Engineer: The target is the antitoxin Xre/MbcA/ParS-like toxin-binding domain-containing protein.

Target sequence: MMSDMTEEERVQLTQGVLGLLDDWGISGKDQLLLLGLNDAPAREIRQLRENRPLPDIPDVMLRVEHLICIADALRTTYPFSRHMGKLWMNKPNRKFRQRTPAATMVEDGIVGLISVRSYLDCSYSWDITTSVS

Starting antibody Fv: VH: EVQLVQSGAEVKKPGASVKVSCKASGYGVRYLFIHWVRQAPGQGLEWIGYISLLSGRTTYARKFQGRVTMTADTSTSTVYMELSSLRSEDTAVYYCAREESIIKPPLAYWGQGTLVTVSS VL: DVQVTQSPSSLSASVGDRVTITCRSSQSLLYKPGINLLSWYLHKPGKAPQLLIYEASNRASGVPDRFSGSGSGTDFTLTISSLQPEDFATYYCQQKYSVPYTFGQGTKVEIK

Analyst: The structures and binding effects discussed here may be plausible, but they are computed, not measured.

Engineer: Numbering each chain sequentially, what does VH Y27L do in CDR-H1?

Analyst: It ranks about level with the start, which remains the working design. VH Tyr27 rests against the target's Met5 and Glu9, while leucine meets target Asp4 instead. The ring appears dispensable here.

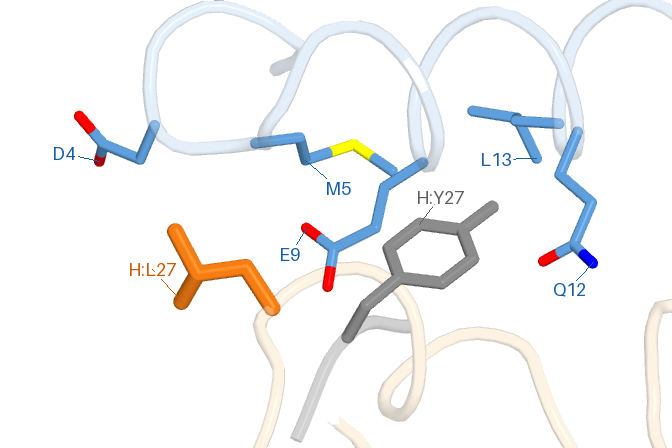
VH Y27L near target Asp4, Met5 and Glu9, with the old side chain gray, the new one orange and target residues blue. Only one of the repeated predictions is pictured each time, with dashes for its possible hydrogen bonds; only those that persist from model to model count as bonds in the text.

Engineer: What about VH Y31R + VH F33M + VL Y97F?

Analyst: That trial ranks far lower. VH Arg31 still touches target Met1 and Ile68, and VL Phe97 gains a backbone hydrogen bond with target Arg82. VH Phe33 covers the target's Asp72, Arg75 and Thr76, but methionine misses Thr76. Losing that ring may matter, though the replacements cannot be judged separately.

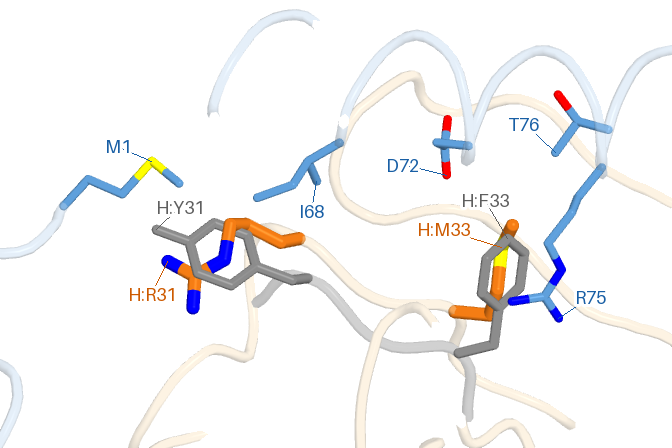
VH Y31R + VH F33M with target Met1, Ile68, Asp72, Arg75 and Thr76.

Engineer: How does VH P105Y fare in CDR-H3?

Analyst: It is predicted to be advantageous and joins the working design. Proline only grazes target Arg82, whereas tyrosine lies against both that residue and target Arg75. An aromatic ring suits the long, flat-ended side chain of arginine, which probably explains the gain. VL Tyr97 also settles against target His83.

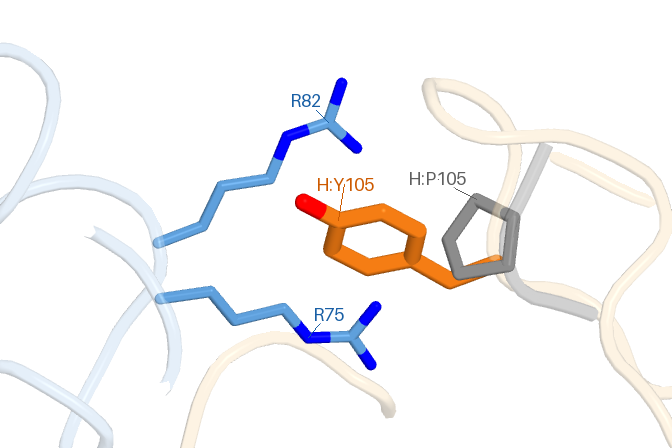
VH P105Y with target Arg75 and Arg82.

Engineer: And VH I102L, in the same loop?

Analyst: The ranking hardly moves, so isoleucine stays. Both side chains reach target Gly16 and Ile68, with leucine trading target Val17 for Leu20. Either seems to suit this nonpolar helical patch.

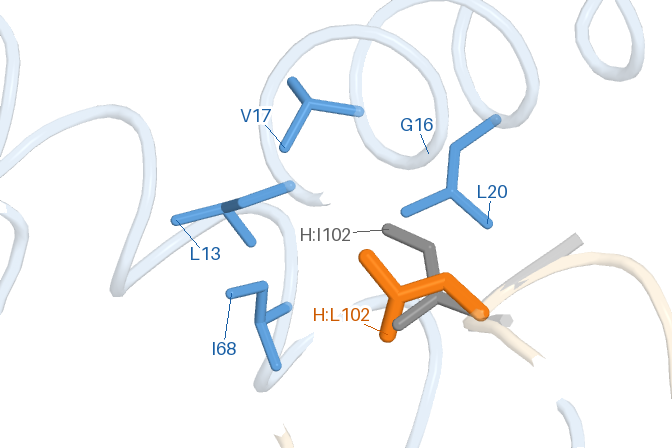
VH I102L among target Gly16, Val17, Leu20 and Ile68.

Engineer: What happens with VH I102T?

Analyst: It is predicted to be severely damaging. Threonine loses the target's Val17 and Ile68 and only brushes its Gly16. Although branched like isoleucine, it is smaller and polar, suggesting that the patch needs hydrophobic bulk.

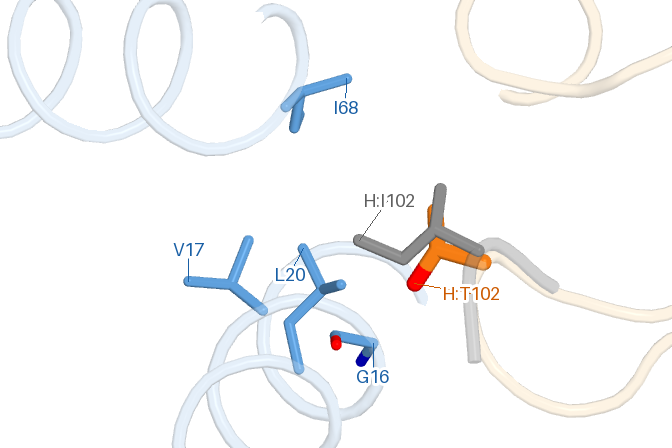
VH I102T among target Gly16, Val17, Leu20 and Ile68.

Engineer: How does VH E100L + VL Y31F + VL Y97L compare?

Analyst: It ranks lower than the working design. Without the hydroxyl, VL Phe31 in CDR-L1 cannot hydrogen-bond to target Asp23. VL Leu97 keeps the backbone bond to target Arg82 but leaves His83, and VH position 100 has no lasting contact either way. VH Ile103 also loses target Gly19 and Leu20, and VH Tyr105 loses target Arg75, so the cost may be spread across both chains.

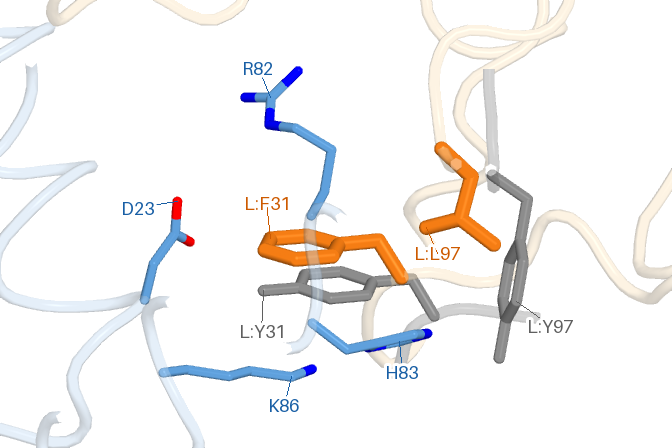
VL Y31F + VL Y97L with target Asp23, Arg82 and His83.

Engineer: What does VH F33R do in CDR-H1?

Analyst: The design ranks far lower. Phenylalanine's packing against target Asp72, Arg75 and Thr76 disappears, arginine finds no stable partner, and the antibody docks differently. A flexible, charged side chain is probably a poor substitute for the ring.

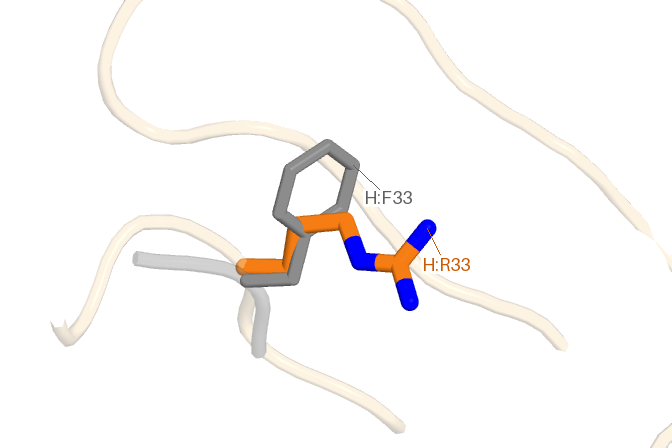
VH F33R, with the old binder superimposed on the new pose.

Engineer: And VH Y27W + VH F33E + VL S98R?

Analyst: Together they are predicted to be very damaging. VH Trp27 retains tyrosine's contacts, and VL Arg98 adds a hydrogen bond to the backbone of target Phe80. VH Glu33 forms a salt bridge with target Arg75 but sits near the target's like-charged Asp72. Meanwhile VH Glu99 loses its own bridge to that arginine, and VH Ser52 its hydrogen bond to that aspartate. Disruption of this polar network is a likely cause, though this trial does not isolate it.

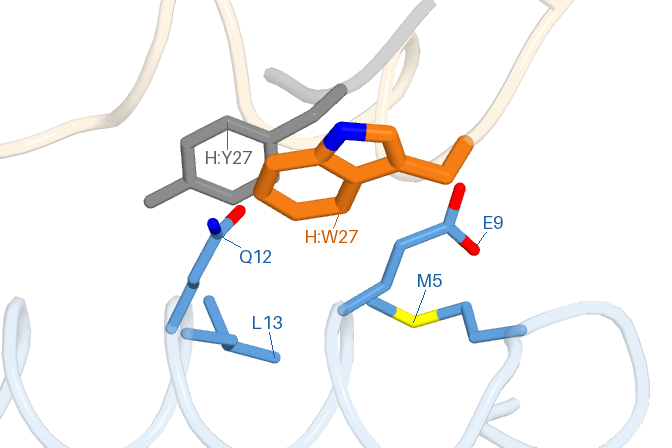
VH Y27W with target Met5, Glu9, Gln12 and Leu13.

Engineer: What comes of VH H35Y in CDR-H1?

Analyst: It ranks much lower. Histidine scarcely reaches target Arg75, while tyrosine hydrogen-bonds to it, but the pose shifts. The new bond does not explain the drop; perhaps the larger ring cannot fit without displacing the antibody.

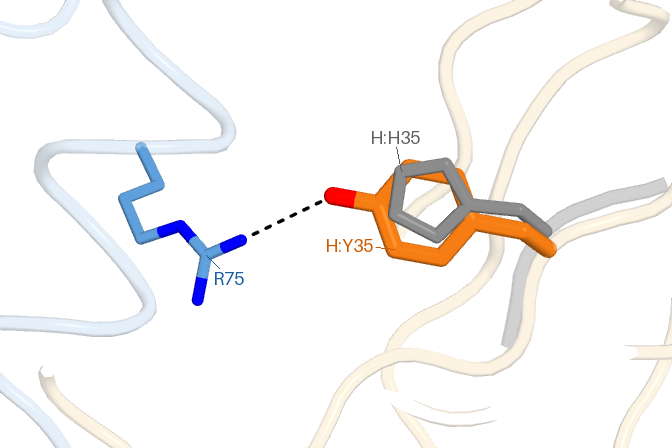
VH H35Y beside target Arg75.

Engineer: How about VH L32F + VH F33R + VH I102L?

Analyst: This combination is predicted to be damaging. The antibody adopts another pose, where VH Phe32 meets target Glu65, VH Arg33 lies near the target's similarly positive Arg117, and VH Leu102 is off the nonpolar patch. VH F33R is the main suspect, since it also changes the pose on its own.

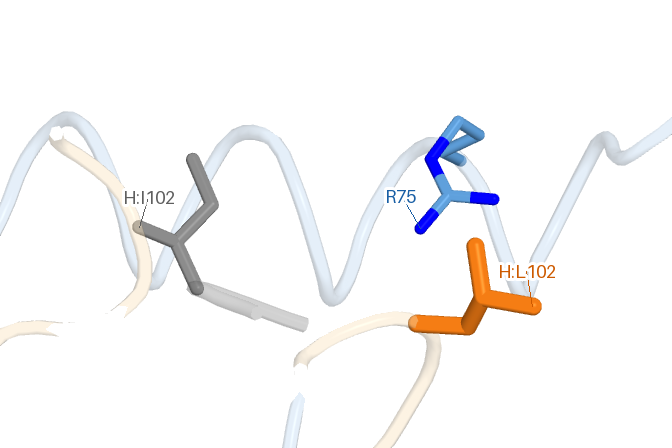
VH I102L near target Arg75, with the old binder superimposed on the new pose.

Engineer: What is the outcome of VH L32Y + VH I102L + VL K96S?

Analyst: It ranks higher, and all three replacements enter the working design. VH Leu102 keeps isoleucine's contacts with target Gly16, Val17 and Ile68 and adds Leu13 and Leu20. VH Tyr32 only skims target Leu13, and VL position 96 has no steady contact before or after. Elsewhere, VH Tyr50 gains a hydrogen bond to target Arg75, while VL Tyr31 loses its bond to target Asp23. Fuller hydrophobic packing may help, but VH I102L alone is neutral, so the other replacements presumably contribute, perhaps by reshaping the loops.

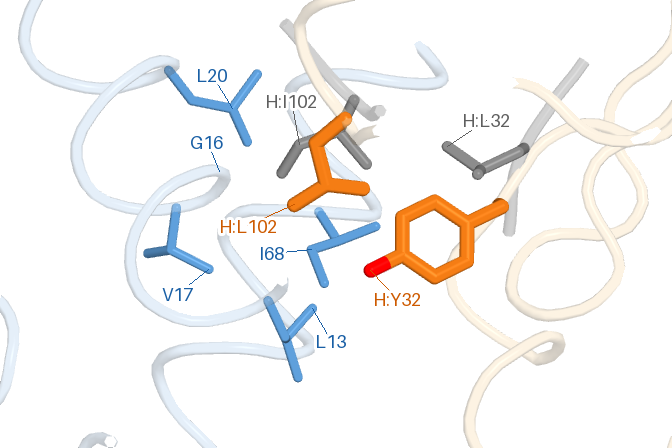
VH L32Y + VH I102L with target Leu13, Gly16, Val17, Leu20 and Ile68.

Engineer: What does VH S55N do in CDR-H2?

Analyst: It is predicted to be tolerated, without a gain, so serine stays. Both small polar residues hydrogen-bond to target Asp72, which may be what matters, while the packing moves from that aspartate to target Cys69.

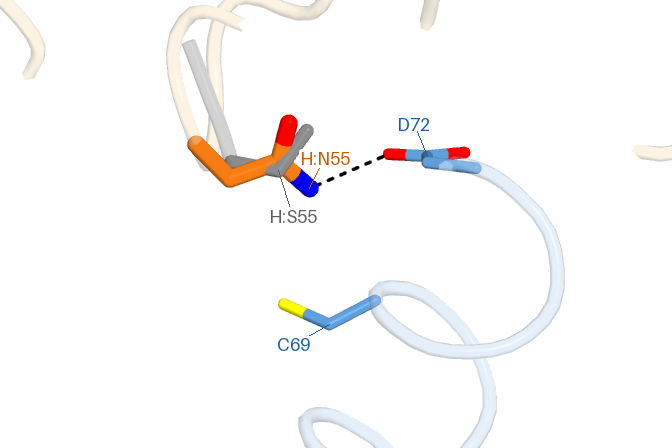
VH S55N with target Cys69 and Asp72.

Engineer: And VH R57H + VH I103R + VL S98L?

Analyst: That set ranks far lower. VH His57 still touches target Thr76 and Asp121, but lacks arginine's hydrogen bond to the former and salt bridge to the latter. VH Arg103 gives up isoleucine's packing against target Gly19 and Leu20, along with its backbone bond to target Arg82. VL Leu98 stays against target Phe80 but loses serine's hydrogen bond. Any of these losses could contribute.

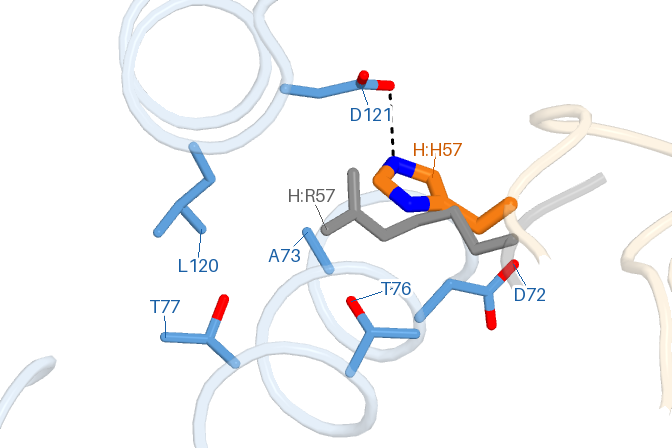
VH R57H with target Asp72, Ala73, Thr76 and Asp121.

Engineer: Where does VH F33W + VH T59I + VL L37D rank?

Analyst: About even with the working design, which is kept. VH Trp33 preserves phenylalanine's packing and hydrogen-bonds to target Asp72. VH Ile59 sits more closely than threonine against target Thr76 and Pro79, and VL Asp37 forms a salt bridge with target Arg82, which leucine hardly reaches. The contacts do not explain why these additions bring no gain.

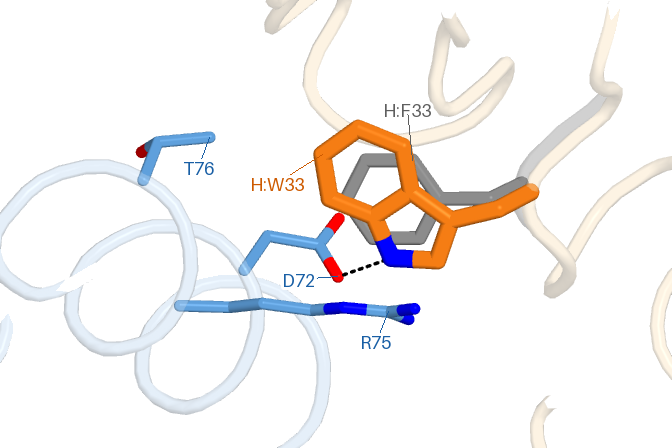
VH F33W with target Asp72, Arg75 and Thr76.

Engineer: What about VH L54F in CDR-H2?

Analyst: The prediction is neutral, and leucine is retained. Phenylalanine covers the same target residues, Glu65, Ile68 and Cys69, and extends to target Tyr124. VH Arg30 switches its salt bridge from target Glu65 to Asp4. Leucine apparently supplies enough nonpolar surface already.

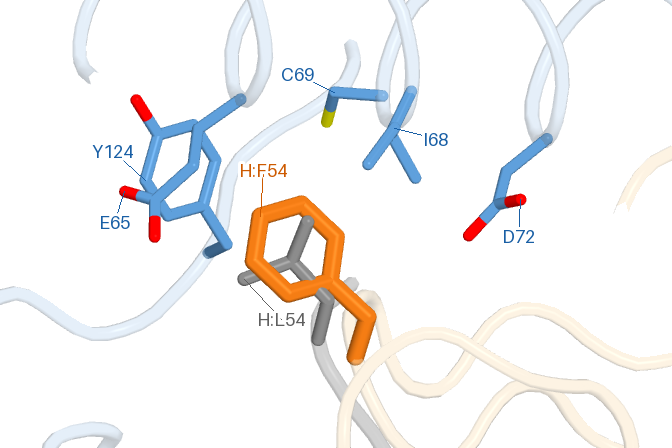
VH L54F with target Glu65, Ile68, Cys69 and Tyr124.

Engineer: How does VH Y31R + VL Y97E + VL S98V turn out?

Analyst: It ranks lower. VH Arg31 keeps tyrosine's contacts with target Leu13 and Ile68 but, despite its opposite charge, loses target Glu65, as does VH Arg30. In CDR-L3, VL Glu97 adds hydrogen bonds to target Ser81 and Arg82, while VL Val98 loses serine's bond to target Phe80 and most of its packing. The losses seem to outweigh the gains, with no single replacement clearly responsible.

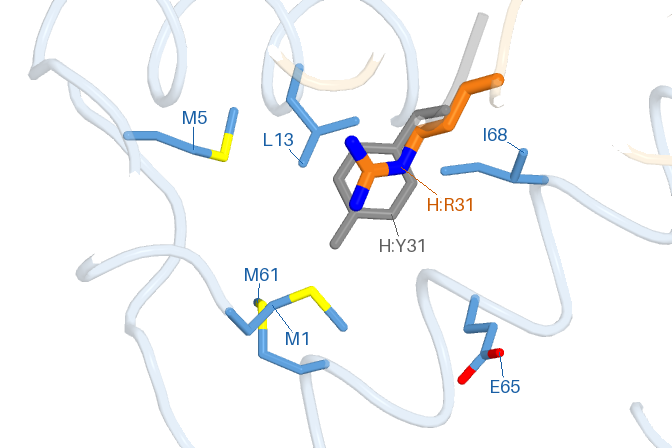
VH Y31R with target Leu13, Glu65 and Ile68.

Engineer: Which design is best overall?

Analyst: The one carrying VH L32Y + VH I102L + VH P105Y + VL K96S. It ranks far higher than the start, and its interface is predicted with confidence.

Final design: VH: EVQLVQSGAEVKKPGASVKVSCKASGYGVRYYFIHWVRQAPGQGLEWIGYISLLSGRTTYARKFQGRVTMTADTSTSTVYMELSSLRSEDTAVYYCAREESLIKYPLAYWGQGTLVTVSS VL: DVQVTQSPSSLSASVGDRVTITCRSSQSLLYKPGINLLSWYLHKPGKAPQLLIYEASNRASGVPDRFSGSGSGTDFTLTISSLQPEDFATYYCQQSYSVPYTFGQGTKVEIK

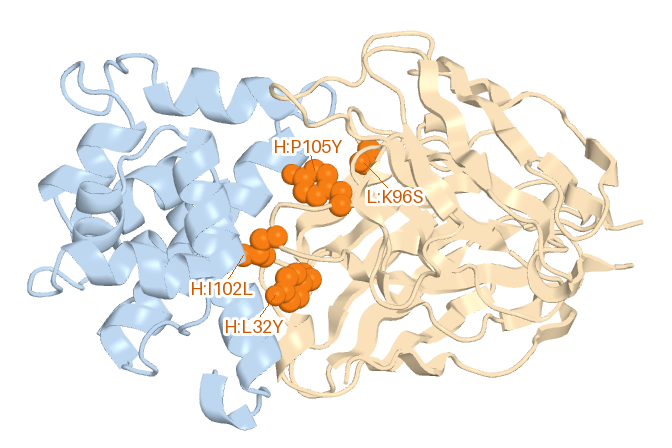
The final complex, with the target pale blue, the binder pale orange and side chains that differ from the start as orange spheres.

Engineer: What does this target want from a binder?

Analyst: The predictions favor an aromatic ring at VH position 33, over target Asp72, Arg75 and Thr76, and tyrosine at VH position 105, against target Arg75 and Arg82. At VH position 102, they favor leucine or isoleucine for the nonpolar patch around target Gly16 and Ile68, with VH Ile103 alongside.

Polar partners complete the modelled interface. VH Ser52 and VH Ser55 bond to target Asp72, VH Glu99 pairs with target Arg75, VH Arg57 with target Asp121 and VL Lys32 with target Asp23, while CDR-L3 holds the target's Pro79 and Phe80 loop. Their individual importance is less certain.

The predictions argue against charge at VH position 33, a small polar residue at VH position 102 and tyrosine at VH position 35. Arginine at VH position 31 or 103 is suspect too, though seen only in combinations. Added contacts alone are no assurance of stronger predicted binding, especially when they move the antibody or displace existing bonds.